Client: How does a binder grip a site that mixes exposed loop backbone, a few hydrophobic side chains and charges of both signs? My target is a bacterial AMP-binding enzyme C-terminal domain-containing protein, and I have a 92-residue minibinder.

Target: MIISGGENVYCAEVENALASHAEILDAAVYGRADEKWGEVPVAAVVLRPGSTLDLDALRTFLDAHLARFKQPKAVVVLDVLPRNAGGKVIKSILRDRDPGSC

Starting binder: SRAYRRVYKEYLEIGYSMLESLLSRTRREGFRKDKEISGIIADAFIALSRAQRQLKRGASERELRRTLSRVPRLLRKAYSRYRRLVEEKRSQ

Co-folded model of the target and the binder:
């Protein structure tokens, strides 16, 4: 769970919406510290080969699935998500390597 | 042809087991904020995750070996750093 602007954002809800996108092969949502919101959702995505996805395109897609405050404020494209043996994404690695953090 | 896949599946299971044990020990000792050990552990998880995806896609033995080539060195470095951190903690 991420608290963004005083609102609860549940990563699983956002991840489920991302999974419905035709160009997204894998997705995880993690929290990034933000001066305005305290914390914001970031989408880490693995895309189909040759595909691109920027934040504007992602938000246009998500407008049909999620309230605006739940939507990621950034998207990070990766070639693989780091997972443990049980198949769970290791979000601490995503946060530590987040290009948008200082 | 397929025999190498079973060998590499077992290699990945062992690698994940060792790495998860080290991560757990690192957290219990309070070393999570050490950037050196955290970075090495992260690099190893990424290498294992990439190899697992490659294995599922039917990648060649050569490709798997290349992806996994760093893992023994990363594990040795992580254990060495872990021991050093334990010794420093005991000296305080």
């Amino acid at each position: 769970m991420i608290i963004s602007g005083g609102e609860n954002v549940y990563c699983a809800e956002v991840e489920n919406a991302l999974a419905s996108h035709a160009e997204i092969l894998d997705a995880a949502v993690y929290g990034r510290a933000d001066e305005k919101w305290g914390e914001v959702p970031v989408a880490a995505v693995v895309l189909r080969p040759g595909s691109t996805l920027d934040l504007d395109a992602l938000r246009t897609f998500l407008d049909a699935h999620l309230a605006r405050f739940k939507q990621p404020k950034a998207v990070v494209v990766l070639d693989v998500l780091p997972r443990n043996a049980g198949g769970k994404v290791i979000k601490s690695i995503l946060r530590d390597r987040d290009p948008g953090s200082c | 042809s397929r025999a190498y896949r079973r060998v590499y599946k077992e290699y990945l299971e062992i690698g994940y087991s060792m790495l998860e044990s080290l991560l757990s020990r690192t957290r219990r000792e309070g070393f999570r904020k050490d950037k050196e050990i955290s970075g090495i552990i992260a690099d190893a998880f990424i290498a294992l995750s990439r190899a697992q995806r490659q294995l599922k896609r039917g990648a060649s033995e050569r490709e798997l070996r290349r992806t996994l080539s760093r893992v023994p060195r990363l594990l040795r470095k992580a254990y060495s750093r872990y021991r050093r951190l334990v010794e420093e903690k005991r000296s305080q």

Consultant: It must cover the hydrophobic groups without stranding polar ones. Every structure and outcome here is a model's prediction, untested by experiment. Residues I number 78 or higher belong to the target, the rest to the binder. Each variant is built on and compared with the reference, the best design so far.

Client: What about Y16R? In helix 1, Tyr16 rests against the target's Asn84 and Ala85.

Consultant: By the score it is far inferior, and no reliable binding geometry emerges. A flexible, charged arginine probably cannot replace a flat ring against this loop.

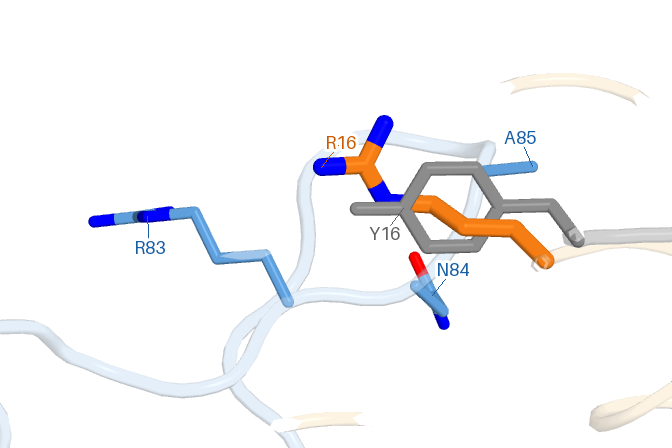
Y16R beside target Arg83, Asn84 and Ala85, with the old side chain gray, the new one orange and target residues blue. Each close-up shows one of several predicted models, with close polar atoms joined by dashes; the text follows the consensus of the predictions, so the two can differ.

Client: And A3E, F31I and F45L together? Only Phe45, in helix 2, has steady contacts, with Asn84, Ile90 and Ile93.

Consultant: That variant is much inferior, its placement uncertain. Losing the ring over two isoleucines is the likeliest cause, though the changes are not separated.

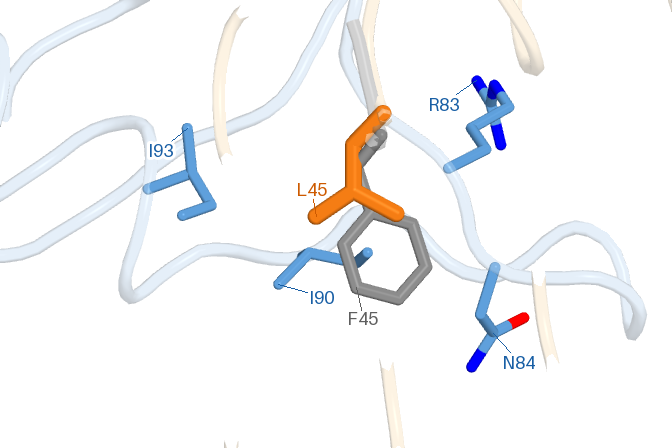
F45L with target Asn84, Ile90 and Ile93.

Client: Suppose we make A42L, where Ala42 in helix 2 touches Ile93.

Consultant: The score puts it as inferior. Leucine reaches Pro82, Ile93 and Arg97, but the binder shifts. Arg27 and Arg32 gain salt bridges to Asp96, while Glu20's hydrogen bond to Ala85, Asp43's bridge to Arg97 and Phe45's contact with Ile93 disappear. In this setting, the bulk seems to cost more than it earns.

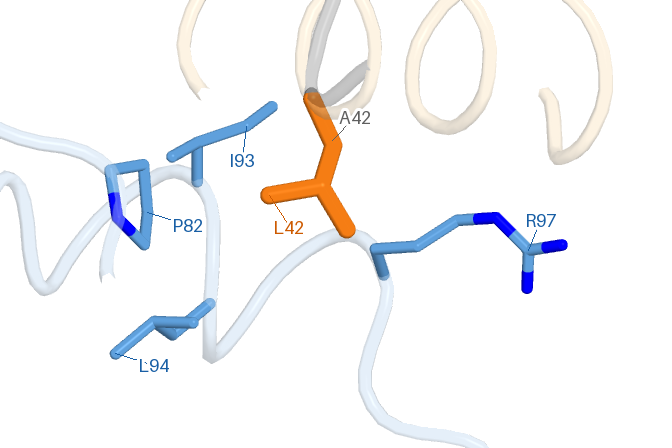
A42L near target Pro82, Ile93 and Arg97, with the old binder laid onto the new pose.

Client: How does D43Y fare? Asp43, also in helix 2, forms that bridge with Arg97.

Consultant: It is heavily inferior, with no dependable pose. This reference may need the charge pair, or may have no room for tyrosine.

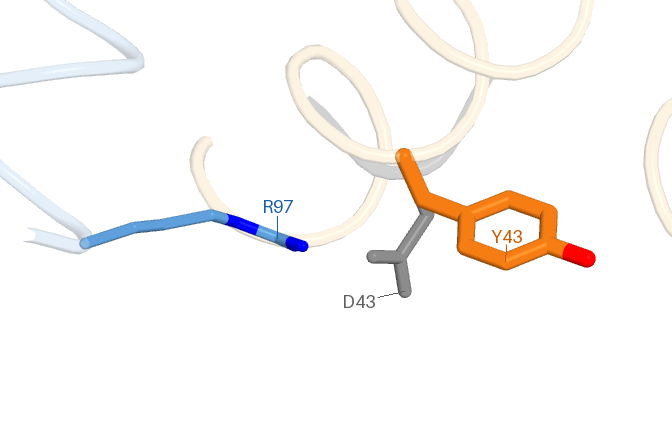
D43Y by target Arg97, with the variant laid onto the earlier design's pose.

Client: Next is S49A. Ser49 in helix 2 touches Pro82 and hydrogen-bonds to Arg83's backbone.

Consultant: It is far inferior by the score, and the binder finds no convincing position. Only a hydroxyl is removed, which suggests that this bond to the backbone anchors the helix.

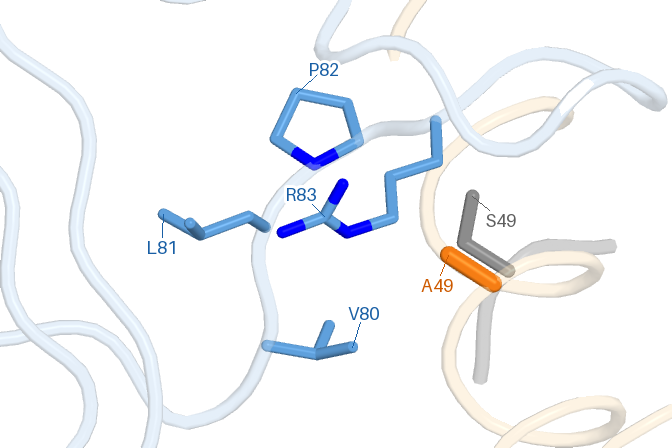
S49A with target Pro82 and Arg83.

Client: What of R27A, I46V and S49G? Arg27 in helix 1 grazes Ser92, Ile46 in helix 2 leans on Arg97, and Ser49 holds the loop.

Consultant: The combination is much inferior. The binder moves, Val46 meets Val80, and Ala27 and Gly49 make no lasting contact. Gln52 now bonds to Ala85's backbone, but Glu20 lets go and Asp43's bridge breaks. The missing serine hydroxyl may again contribute.

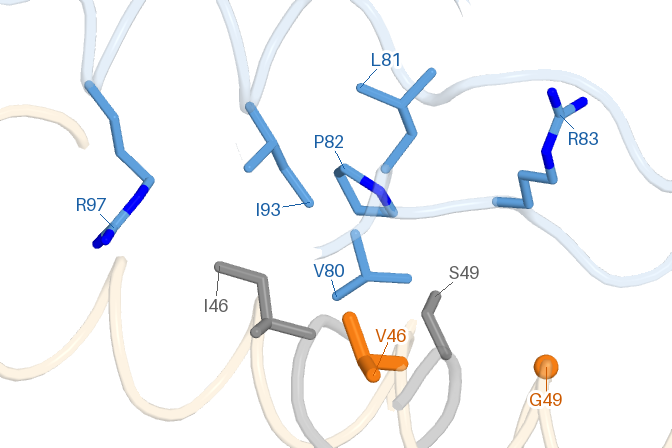
I46V and S49G near target Val80, Pro82, Arg83 and Arg97.

Client: Consider F45L, I46L and R50K. Phe45 covers the isoleucines, Ile46 meets Arg97, and Arg50 pairs with Asp79 while touching Val80.

Consultant: Conservative as they look, the result is far inferior and has no trustworthy pose. F45L recurs, casting suspicion on it without proving blame.

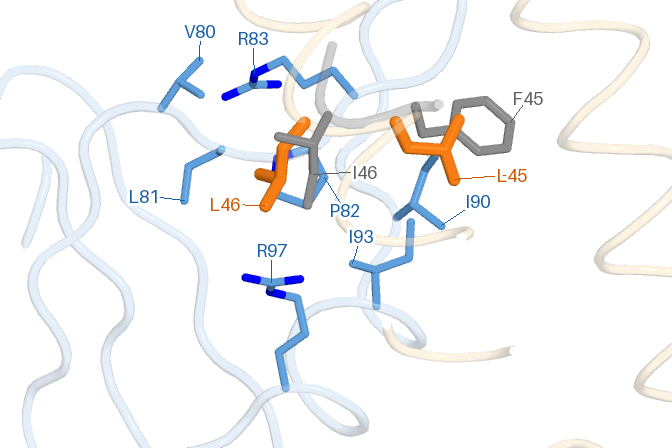
F45L and I46L with target Pro82, Ile90, Ile93 and Arg97.

Client: And G39A, A42S and R53Y, along helix 2? Gly39 brushes Arg97, Ala42 touches Ile93, and Arg53 bonds to Asp79's backbone.

Consultant: This one is inferior by the score. Ser42 lies against Arg97 instead, and neither Ala39 nor Tyr53 engages steadily. Giving up a hydrophobic contact and a hydrogen bond could explain it.

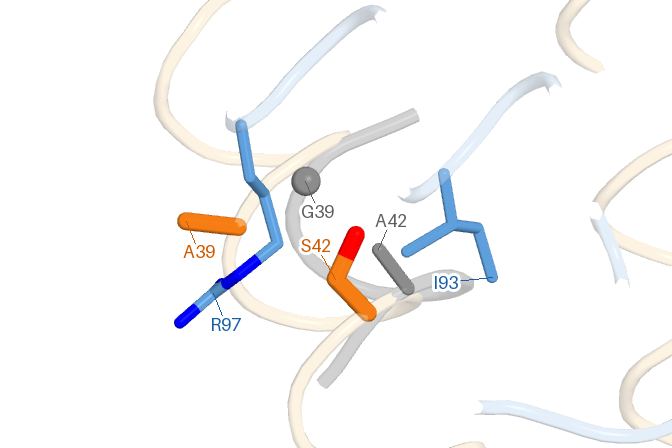
A42S and G39A beside target Ile93 and Arg97.

Client: What if Y16F and D43G accompany R53Y? The old residues contact Asn84 and Ala85, Arg97, and Asp79, respectively.

Consultant: The variant is inferior by a wide margin, and its docking is unresolved. A hydroxyl and two charges vanish at once, so I cannot assign the loss.

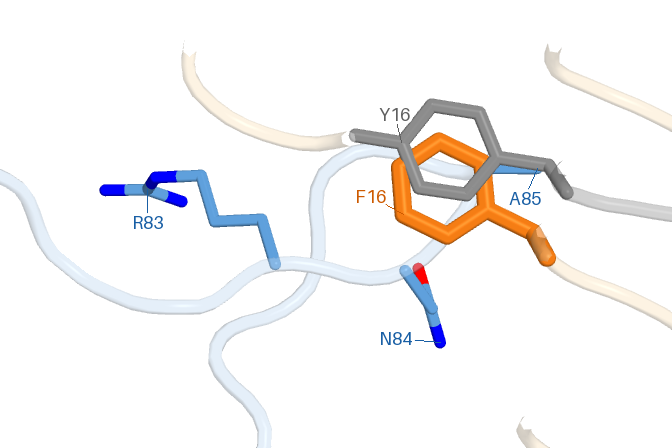
Y16F with target Arg83, Asn84 and Ala85.

Client: Take E20T with R32L. Glu20 in helix 1 bonds to Ala85's backbone, and Arg32, in the binder's loop, skims Ser92.

Consultant: The score marks it far inferior, without a settled pose. Threonine may be too short for glutamate's bond, although R32L could matter too.

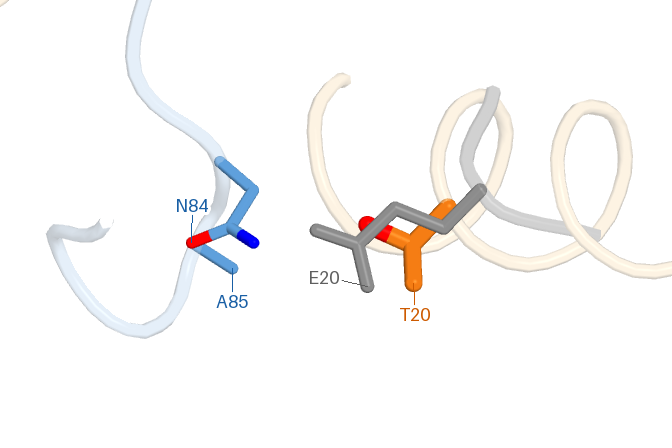
E20T near target Asn84 and Ala85.

Client: How about Y16W, R25F and S49K? Tyr16 and Ser49 both meet the target loop, while Arg25 has no steady partner.

Consultant: It is greatly inferior, and no credible complex forms in the prediction. Two larger side chains may crowd that loop, and the serine hydroxyl is gone.

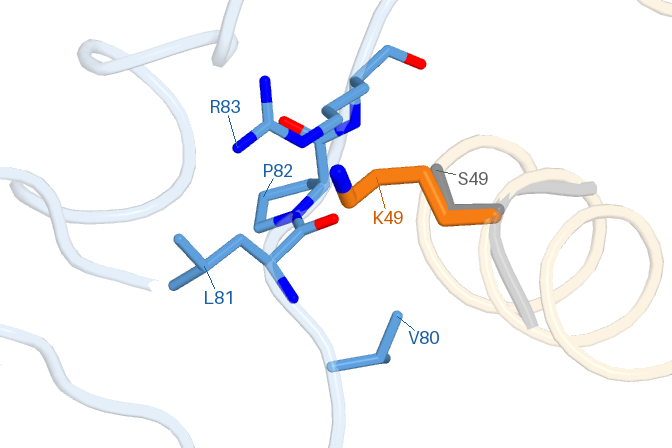
S49K by target Pro82 and Arg83, with the variant laid onto the earlier design's pose.

Client: Now L23Y, I46M and R53Q. Leu23 in helix 1 has no regular contact, Ile46 leans on Arg97, and Arg53 bonds to Asp79's backbone.

Consultant: This variant is far superior by the score and becomes the reference. Tyr23 packs against Ile93 and hydrogen-bonds to Ser92 and Asp96. Met46 lies across Val80 and Pro82, while Gln53 hardly engages. Tyr16 gains a bond to Arg83's backbone and Arg32 a bridge to Asp96, though the Ala42–Ile93 packing and Asp43–Arg97 bridge lapse. Tyrosine's ring and hydroxyl plausibly suit the target's partly polar helix, but the three changes share the credit.

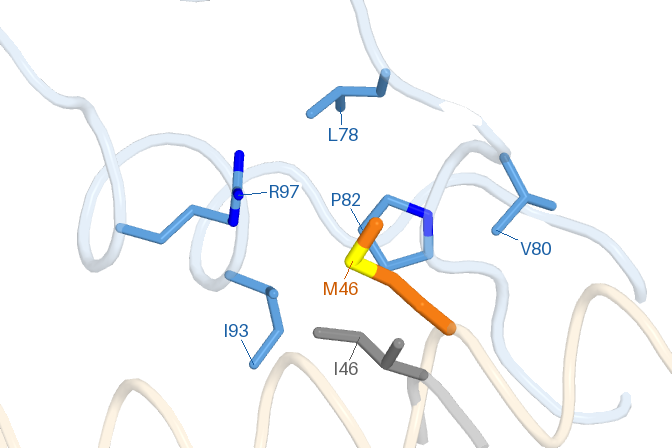
I46M with target Val80, Pro82 and Arg97.

Client: From there, what do Y16H and Q52H do? Tyr16 holds Arg83, Asn84 and Ala85, and Gln52 in helix 2 just grazes Asn84, Ala85 and Gly87.

Consultant: They leave it far inferior. His16 keeps only Asn84, and His52 has no steady partner. The smaller ring probably cannot match tyrosine's reach, though it is not tested alone.

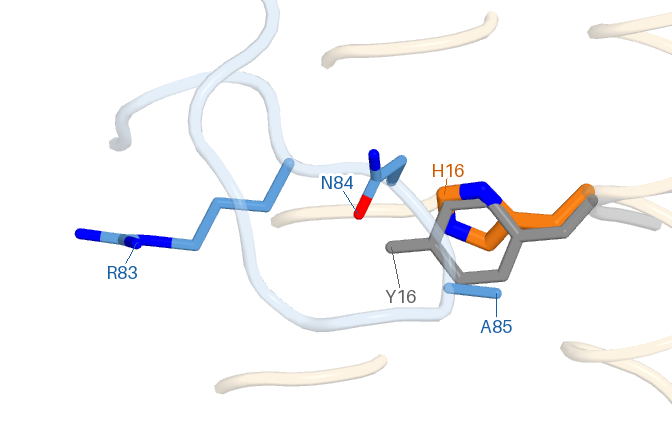
Y16H beside target Arg83, Asn84 and Ala85.

Client: What about R50E? Arg50 bridges to Asp79 and rests on Val80.

Consultant: The two are about level by the score, so the reference stays. Glu50 loses the bridge and scarcely reaches Val80. That charge pair apparently adds little, perhaps because water competes for it.

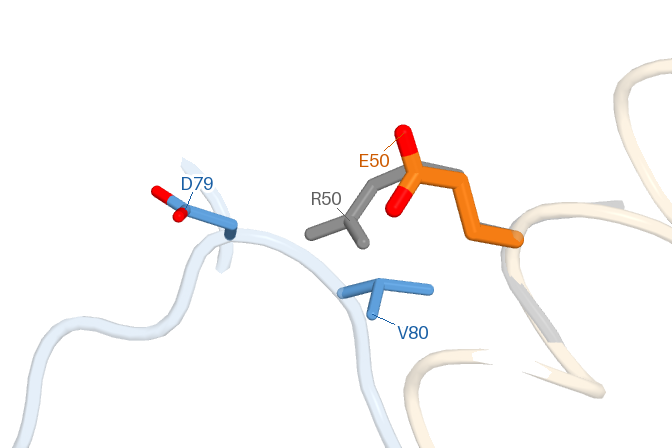
R50E with target Asp79 and Val80.

Client: Suppose A42L goes into this reference, where Ala42 only brushes Ile93 and Arg97.

Consultant: Here it is superior, and we carry it forward. Leu42 contacts Pro82, Ile93 and Arg97. Phe45 trades Ile93 for Pro82, which Met46 releases, and Lys35's backbone and Ser38 engage Arg97. The starting design shifted and lost Asp43's bridge on taking leucine. This one already lacks that bridge and seems to have space to fill.

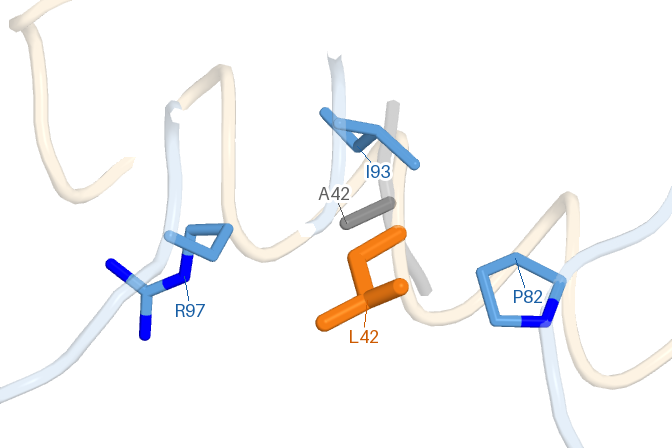
A42L among target Pro82, Ile93 and Arg97.

Client: And R32H with S38A? Arg32 touches and bridges to Asp96, and Ser38 in helix 2 meets Arg97.

Consultant: The score rates the pair superior, making it the new reference. His32 stays against Asp96 without the bridge, Ala38 contacts both Asp96 and Arg97, and Lys35's backbone bond to Arg97 goes. Alanine may fit snugly and stabilize the helix, but the contacts do not clearly explain the gain.

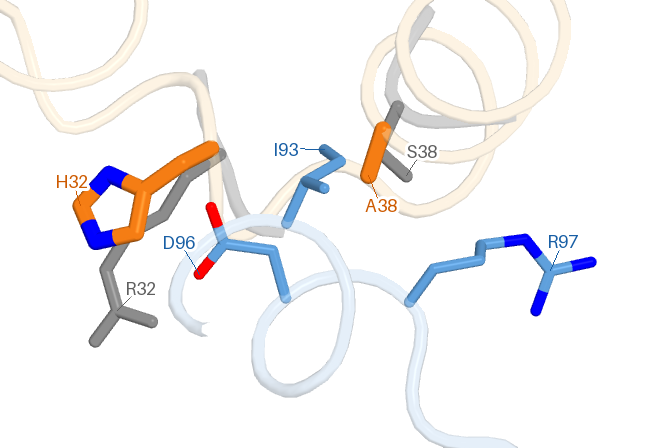
S38A and R32H near target Asp96 and Arg97.

Client: What happens with G39D, F45Y and M46V? Gly39 skims Arg97, Phe45 covers Pro82 and Ile90, and Met46 touches Val80.

Consultant: That set is much inferior. Yet Asp39 gains a bridge to Arg97, and Tyr45 and Val46 keep their predecessors' partners. A buried hydroxyl or looser packing might be responsible, but the contacts cannot tell us.

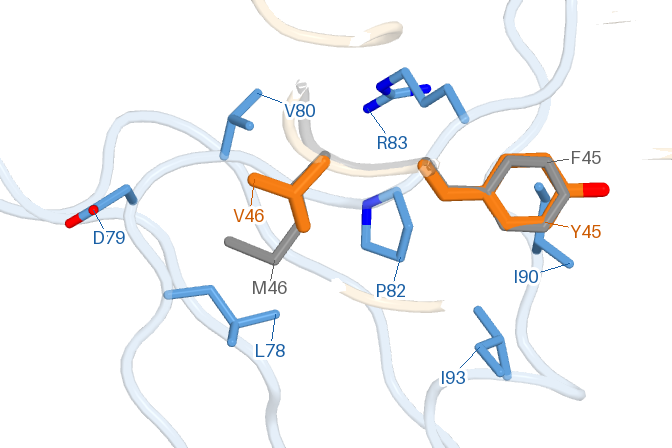
F45Y and M46V with target Val80, Pro82 and Ile90.

Client: And I41N, L42V and Q53E, all in helix 2? Ile41 rests on Ile93, Leu42 spans Pro82, Ile93 and Arg97, and Gln53 grazes Val80.

Consultant: By the score, the variant is far inferior. Asn41 nearly loses Ile93, Val42 no longer reaches Pro82, and Glu53 stays marginal. Phe45 regains Ile93, but the hydrophobic cover is probably too thin.

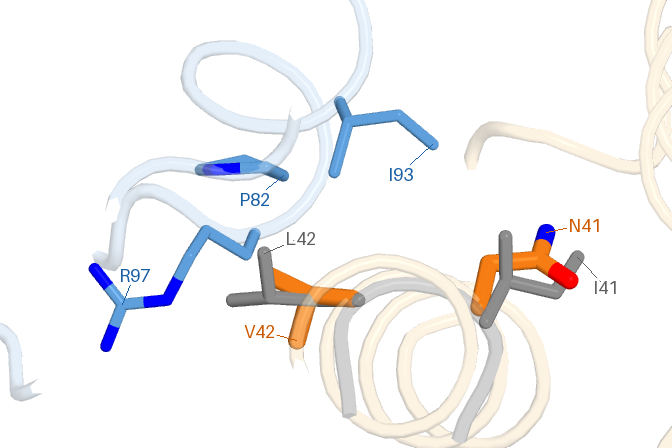
L42V and I41N beside target Pro82, Ile93 and Arg97.

Client: Which design is best overall?

Consultant: The one carrying L23Y, R32H, S38A, A42L, I46M and R53Q. It is far superior to the start by the score, with a confidently predicted interface.

Final binder: SRAYRRVYKEYLEIGYSMLESLYSRTRREGFHKDKEIAGIILDAFMALSRAQQQLKRGASERELRRTLSRVPRLLRKAYSRYRRLVEEKRSQ

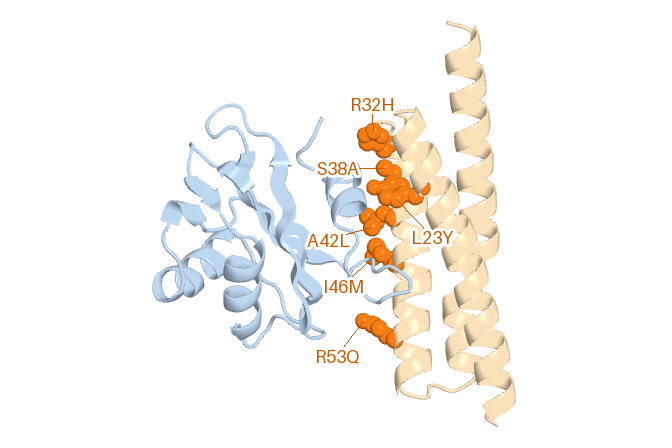
The whole final complex, with the target pale blue, the binder pale orange and side chains that differ from the start as orange spheres.

Client: So what does this target want from a binder?

Consultant: The predictions favor a hydrophobic center from Ile41, Leu42, Phe45 and Met46, covering the target's Val80, Pro82, Ile90 and Ile93. Leucine at 42 helps only in the remodelled interface, so bulk must suit its surroundings.

Around that center, they favor hydrogen bonds to the target's loop backbone: Tyr16 and the small Ser49 to Arg83, and Glu20 to Ala85. Against the target's helix, the preferred design places Tyr23 across Ser92, Ile93 and Asp96, with His32 and a compact Ala38 by Asp96.

Salt bridges are a weaker guide, since Arg50's appears dispensable and adding one at 39 does not rescue its variant. The predictions argue against removing Ser49's hydroxyl or replacing Tyr16 and, less certainly because those changes come in groups, against shrinking the central side chains or making them polar.